# Design review: a minibinder against Dyadobacter YchJ

The target is a YchJ family protein from Dyadobacter, possibly a single domain of it: MGKKCYCGQLKPFSACCASYIRGELLAESPEILMRSRYSAYVTGAIEYLVQTTAPELQGALNIVEIQKWARENTWKMLEVLSAEGNEVEFKAHYRDRNGKLVVHHERSRFIYEAGRWFYQDGDFY

The starting design is a helical minibinder of 66 residues: QLLKEILAKLARNPLGRAMMKYLEKMMKKDPKVKKEYEEFLKELEKQPKKSMKILTDFYRKIKKRQ

Here is the predicted structure of the unmutated complex.
Amino acid sequence: MGKKCYCGQLKPFSACCASYIRGELLAESPEILMRSRYSAYVTGAIEYLVQTTAPELQGALNIVEIQKWARENTWKMLEVLSAEGNEVEFKAHYRDRNGKLVVHHERSRFIYEAGRWFYQDGDFY
Amino acid sequence: QLLKEILAKLARNPLGRAMMKYLEKMMKKDPKVKKEYEEFLKELEKQPKKSMKILTDFYRKIKKRQ
Repeated sequence: MGKKCYCGQLKPFSACCASYIRGELLAESPEILMRSRYSAYVTGAIEYLVQTTAPELQGALNIVEIQKWARENTWKMLEVLSAEGNEVEFKAHYRDRNGKLVVHHERSRFIYEAGRWFYQDGDFY
Repeated sequence: QLLKEILAKLARNPLGRAMMKYLEKMMKKDPKVKKEYEEFLKELEKQPKKSMKILTDFYRKIKKRQ
């Protein structure tokens, strides 16, 4: 019996987010994409984060900087509050590099383009 | 105070952080962009929850000029 996935689903990472991160499956919904993107932060799979960001915004991203930031955080949990249409509202709990507990609360918007879902932007609370 | 909190939240998003760095670089090079950056900061304070969309729209505007 495996542990919970990093994303909070009651199945192991290998049977949950790993397949999306490895490119074996395409996320079929904004919720699946958001959960897999969170797991990508936790596991340092930064290329997945770039590939799943809206194409016109991908050029802004710096893989090395993102990987460093993600490694400096201690990821605690993901709490999905709602998932409807092209939006997912969630809270990500982590300790930053200074040991401070951070709760990032966002209602993310996703776009469907060329058969794939991408992160676009969101409202921050 | 409020602006500082908004910018901190944007920095928790790697895309937001990257776009902010780009815009800060551009405002130092171009007085027109600097003026627009000051207006962008005022807009952030008016709509704190929409900060990521406001940032993304501004980034796209400046990027298109290049």

The site combines a helical face of the target, carrying E56, L57, A60, E65 and W69, with strands bearing V102, H104 and the stretch from Y119 to F124, just before the terminal Y125. The binder meets it with helices 1, 2 and 4 and connecting loops.

All structures and binding effects here come from evaluating computer models, with nothing measured. Each mutant is built on and compared with the reference, the leading design at that point, initially the starting sequence.

## 1. L15M and S51A

Binder L15, in helix 2, nestles against the target's L57, L61 and Y119, while S51, in helix 4, only grazes target F124. Predicted affinity decreases sharply, and both substitutions are dropped.

The mutant yields no reliable bound structure, so its contacts cannot be read. Flexible methionine may fill the hydrophobic patch less well than branched leucine, but its effect cannot be separated from that of S51A.

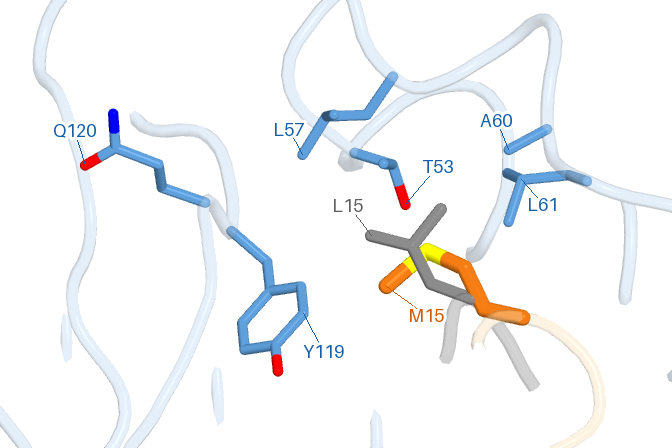
L15M near target L57, L61 and Y119, with the old side chain in gray, the new one in orange and target residues in blue. Each close-up shows one of several predicted models, with close polar atoms joined by dashes; the description keeps to bonds found in a majority of the models.

## 2. K9M

Binder K9, in helix 1, lies against the target's F124 and Y125 and hydrogen-bonds to the Y125 backbone. The mutant is predicted to bind more weakly, so lysine stays.

Methionine retains the F124 contact but loses Y125, and binder R12 loses its hydrogen bond to target H104. A nonpolar side chain may be a poor neighbor for the polar end of the target chain, though the contacts do not establish the cause.

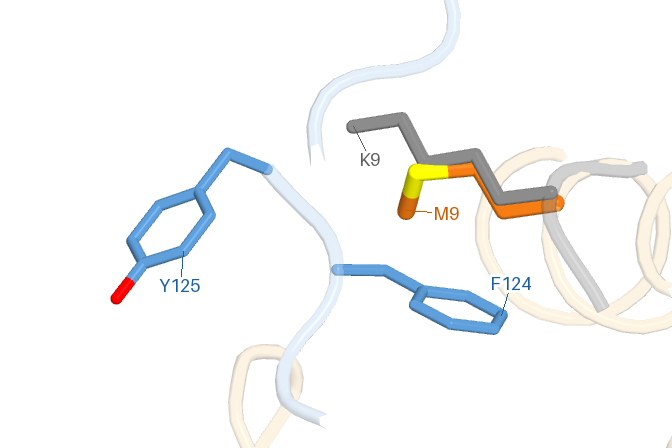
K9M beside target F124 and Y125.

## 3. K9Q and A18Q

Binder K9 again starts against the target's F124 and Y125, and the small A18, in helix 2, touches target A60. Together the substitutions cause a large decrease in predicted affinity, and neither is kept.

Q9 preserves the F124 contact and the bond to the Y125 backbone. Q18 reaches target L61 and N62, hydrogen-bonding to the N62 backbone and to E65. Meanwhile, binder R12 and N13 lose their bonds to target H104 and Y119, and binder P14 leaves target Y41. The extra bulk at position 18 may displace helix 2, at a cost the new bonds do not repay.

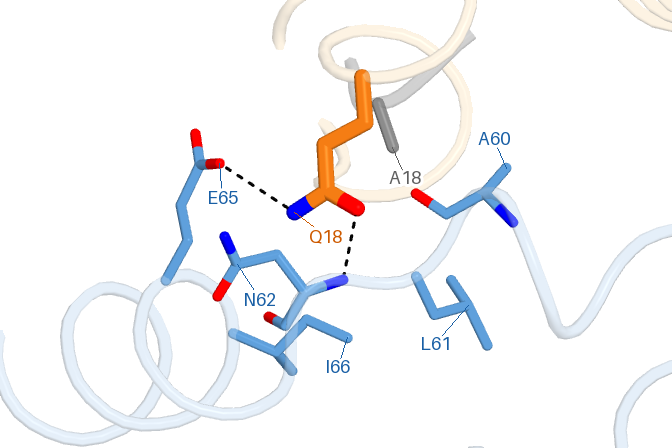
A18Q among target A60, L61, N62 and E65.

## 4. K50N

Binder K50, in the loop before helix 4, rests against target D123. With asparagine here, the design is predicted to bind more weakly, and the reference stands.

The shorter N50 hardly reaches D123. The backbone hydrogen bond between binder K49 and target F124 disappears, as do the bond from binder R12 to target H104 and the contact of binder R17 with target W69. A firm contact with D123 may help position the loop.

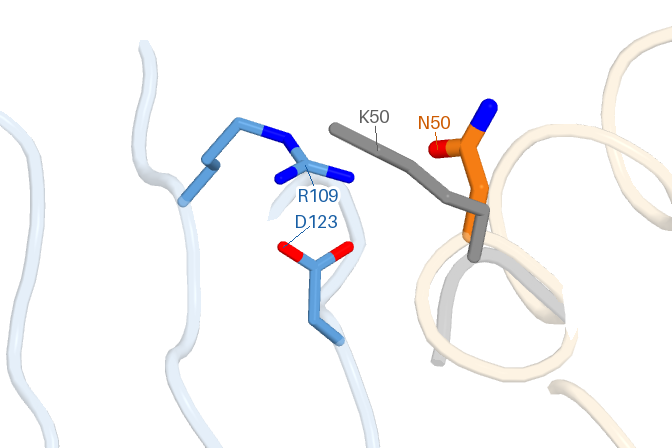
K50N near target R109 and D123.

## 5. T56V

Binder T56, in helix 4, sits against target L57. Predicted affinity increases, and this mutant becomes the reference.

Valine touches the same leucine and gains no new partner. It has nearly the shape of threonine, with a methyl in place of the hydroxyl, so the likely benefit is a better hydrophobic match that avoids partly burying a polar group.

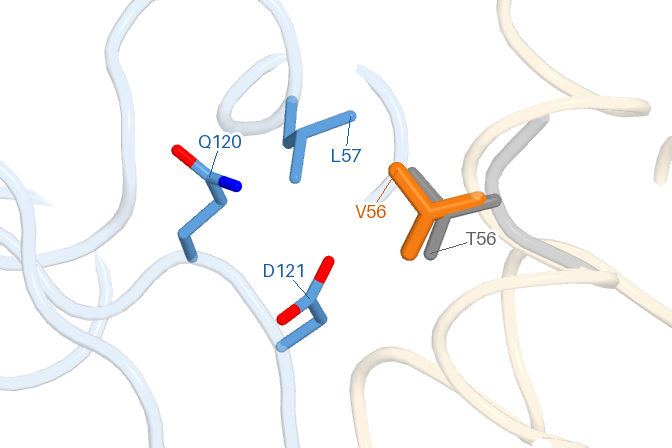
T56V with target L57, Q120 and D121.

## 6. K21M

Binder K21, in helix 2, forms a salt bridge with target E65. The methionine mutant is predicted to bind more weakly and is set aside.

M21 finds no lasting partner on the target, and binder N13 loses its hydrogen bond to target Y119. Removing the charge pair, with no hydrophobic contact to compensate, is the simplest explanation.

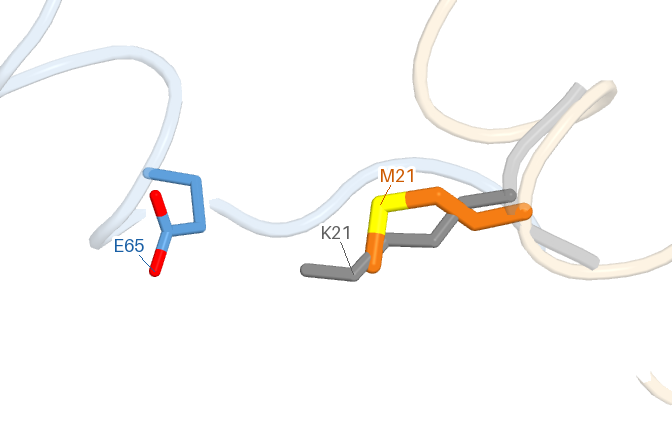
K21M opposite target E65.

## 7. R12Y and Y59F

In the current reference, binder R12 in helix 1 touches target V102, and Y59 in helix 4 covers the target's L57 and A60. The double mutant is predicted to bind much more weakly, so both original residues remain.

Y12 settles among the target's W69, Y94 and H104, while F59 keeps the partners tyrosine had. Binder K9 loses contact with target Y125, and binder N13 with target F124. The new ring at position 12 may pull this region away from the target's final residues, although the missing hydroxyl at position 59 could also matter.

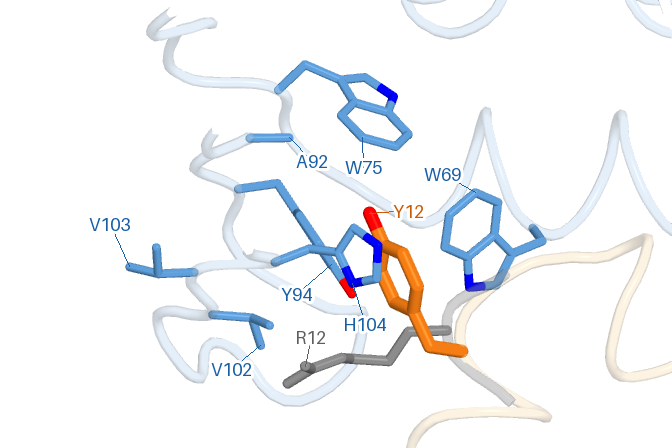
R12Y near target W69, Y94, V102 and H104.

## 8. V56I

Binder V56 contacts target L57 from helix 4. Lengthening it to isoleucine leaves predicted affinity about the same, and valine is retained.

I56 still meets L57, but contacts shift around it. Binder K9 gains target F124 and binder M19 gains target A60, while binder P14, A18 and Y59 lose target W69, A60 and L57, respectively. Either branched hydrophobic residue seems to suit the position, with no clear reward for extra size.

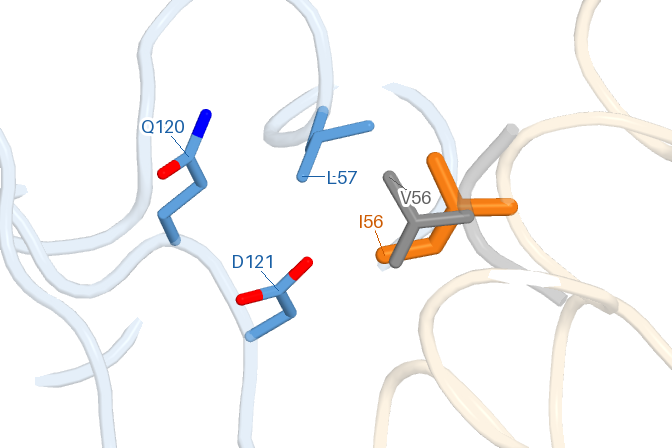
V56I with target L57, Q120 and D121.

## 9. L15E

Binder L15 occupies the patch formed by the target's L57, L61 and Y119. Glutamate brings a steep decrease in predicted affinity and is not carried forward.

E15 forms a salt bridge with target R37 and still touches L61, but gives up L57 and Y119. Binder N13 trades target Y119 and F124 for W69, among other rearrangements. The salt bridge probably cannot offset lost hydrophobic packing and the cost of drawing a carboxylate out of water.

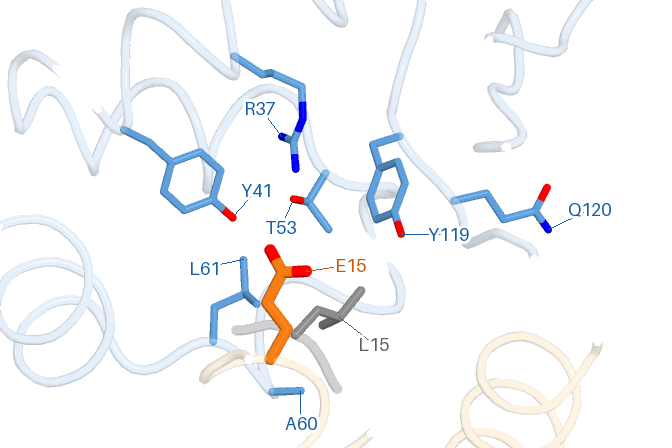
L15E among target R37, L61 and Y119.

## 10. K49V

Binder K49, in the loop before helix 4, touches target Y125 and shares a backbone-to-backbone hydrogen bond with target F124. The mutant is predicted to bind more tightly and takes over as the reference, carrying V49 and V56.

Valine preserves both interactions and adds contact with target D123. Beta-branched residues favor an extended backbone, so V49 may steady the pairing with the target's strand while supplying compact nonpolar surface.

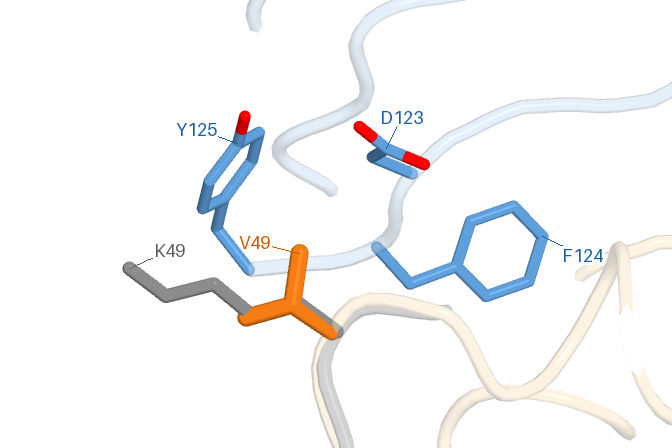
K49V alongside target D123, F124 and Y125.

## 11. M19L and M52F

Binder M19, in helix 2, only brushes target A60, whereas M52, in helix 4, lies against the target's D121 and F124. Predicted affinity increases, and both substitutions join the reference.

L19 makes only glancing contact with target L57 and A60. F52 keeps methionine's partners and adds target Y119. Binder R12 gains a hydrogen bond to target W69 involving the backbone, N13 also meets W69, and V56 reaches target D121. Some contacts go, including the bond from binder N13 to target Y119. An aromatic ring bridging Y119 and F124 is a plausible source of the gain, but neither substitution is tested alone.

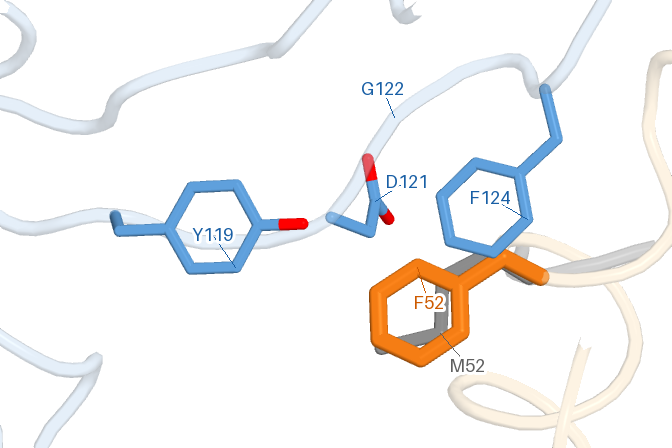
M52F near target Y119, D121 and F124.

## 12. F52I and Y59I

Both rings belong to the binder's helix 4: F52 contacts the target's Y119, D121 and F124, and Y59 its L57 and A60. This mutant is predicted to bind far more weakly, and the reference keeps its aromatics.

I52 touches target G122 and F124 but misses Y119 and D121, and I59 only skims L57. Binder R12 and N13 lose their interactions with target W69, although a few contacts form elsewhere. Isoleucine probably lacks the reach to cover these surfaces, but the loss cannot be assigned to either position.

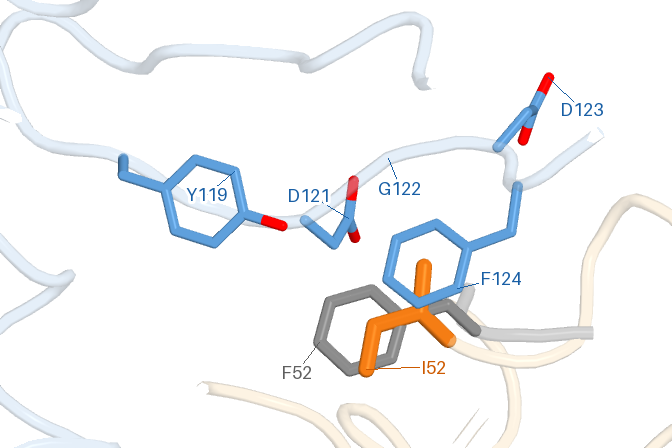
F52I near target Y119, G122 and F124.

## 13. K9Q

In this reference, binder K9 contacts target F124 and hydrogen-bonds to the Y125 backbone. Glutamine makes little difference to predicted affinity, and lysine stays.

Q9 keeps F124 but loses the hydrogen bond, suggesting that both the bond and the charge are dispensable here. This points toward A18Q as the main liability in mutant 3, though the surrounding sequence differs.

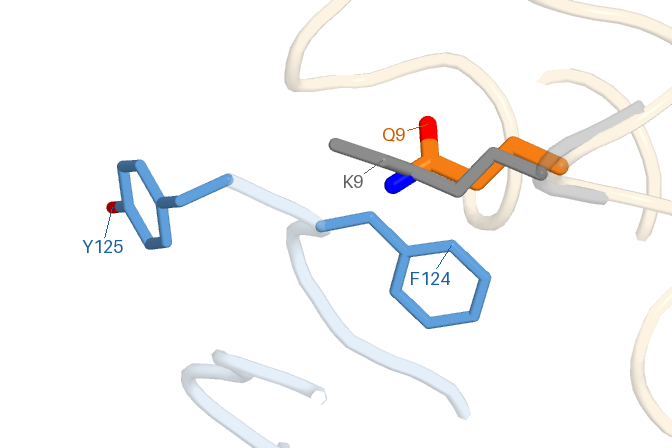
K9Q beside target F124 and Y125.

## 14. R17K

Binder R17, in helix 2, now has only marginal contact with the target's E65 and W69. The mutant is predicted to bind about as tightly as the reference, which is unchanged.

K17 just reaches E65 and no longer meets W69. The substitution conserves the charge at a peripheral position, which probably explains the tolerance.

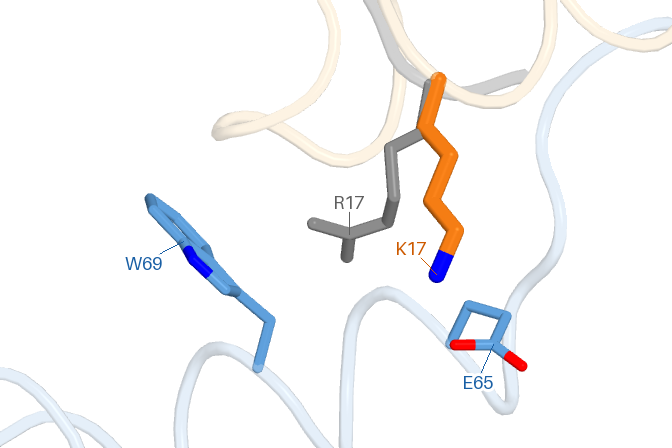
R17K near target E65 and W69.

## 15. K50H and R60K

Binder K50 forms a salt bridge with target D123 while lying close to the similarly charged target R109. Binder R60, in helix 4, pairs with target E56. Predicted affinity is essentially unchanged, and neither substitution is adopted.

H50 hydrogen-bonds to D123, and K60 maintains the salt bridge with E56. Unlike asparagine in mutant 4, histidine stays engaged with D123, and it may also ease repulsion from R109. Both substitutions seem to preserve their roles, though opposing effects could cancel.

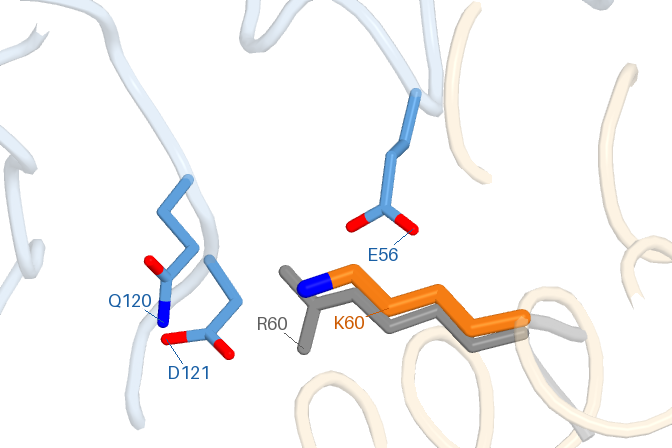
R60K with target E56, Q120 and D121.

## 16. K9N

Binder K9, with its contact to target F124 and its bond to the Y125 backbone, is shortened to asparagine. Predicted affinity holds roughly level, so the reference remains.

N9 makes only slight contact with F124 and loses the bond. Since both amides are tolerated, the methionine penalty in mutant 2 may reflect its nonpolar character or the earlier background, more than the missing hydrogen bond.

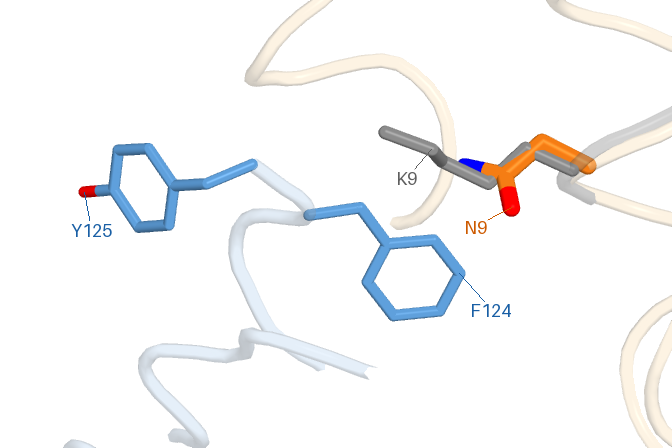
K9N beside target F124 and Y125.

## The final design

The best design overall is mutant 11, which combines M19L, K49V, M52F and T56V: QLLKEILAKLARNPLGRALMKYLEKMMKKDPKVKKEYEEFLKELEKQPVKSFKILVDFYRKIKKRQ

It is predicted to bind much more tightly than the starting design, and its interface is modelled with confidence.

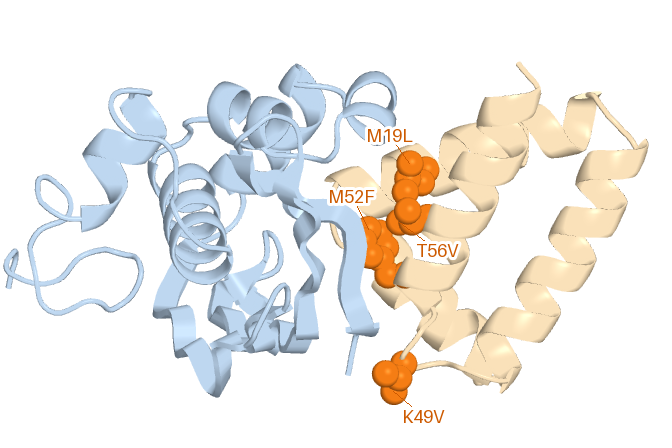
The final complex, with the target in pale blue, the binder in pale orange and side chains that differ from the start as orange spheres.

## What this target wants from a binder

The predictions favor hydrophobic coverage of the target's L57, A60, L61, Y119 and F124. On the binder, that means leucine at 15, valine or isoleucine at 56, and probably aromatics at 52 and 59, although those two are only tested in paired substitutions. Valine at 49 suits the backbone pairing with target F124. Binder L10 against target F124 and P14 against target I66 and W69 also contribute contacts, but are never varied.

Around this core, the models favor a positive residue at binder position 21 for target E65 and a side chain at 50 that engages target D123. Either arginine or lysine at 60 pairs with target E56. Arginine is the safer choice at 12, facing target V102 and H104. Position 9 accepts lysine, glutamine or asparagine, and 17 accepts either arginine or lysine.

The predictions argue against glutamate at binder position 15, methionine at 9 or 21, asparagine at 50 and, less certainly, added bulk at 18 or isoleucine in place of the helix 4 aromatics. A new hydrogen bond or salt bridge is not expected to help if it disturbs the surrounding packing.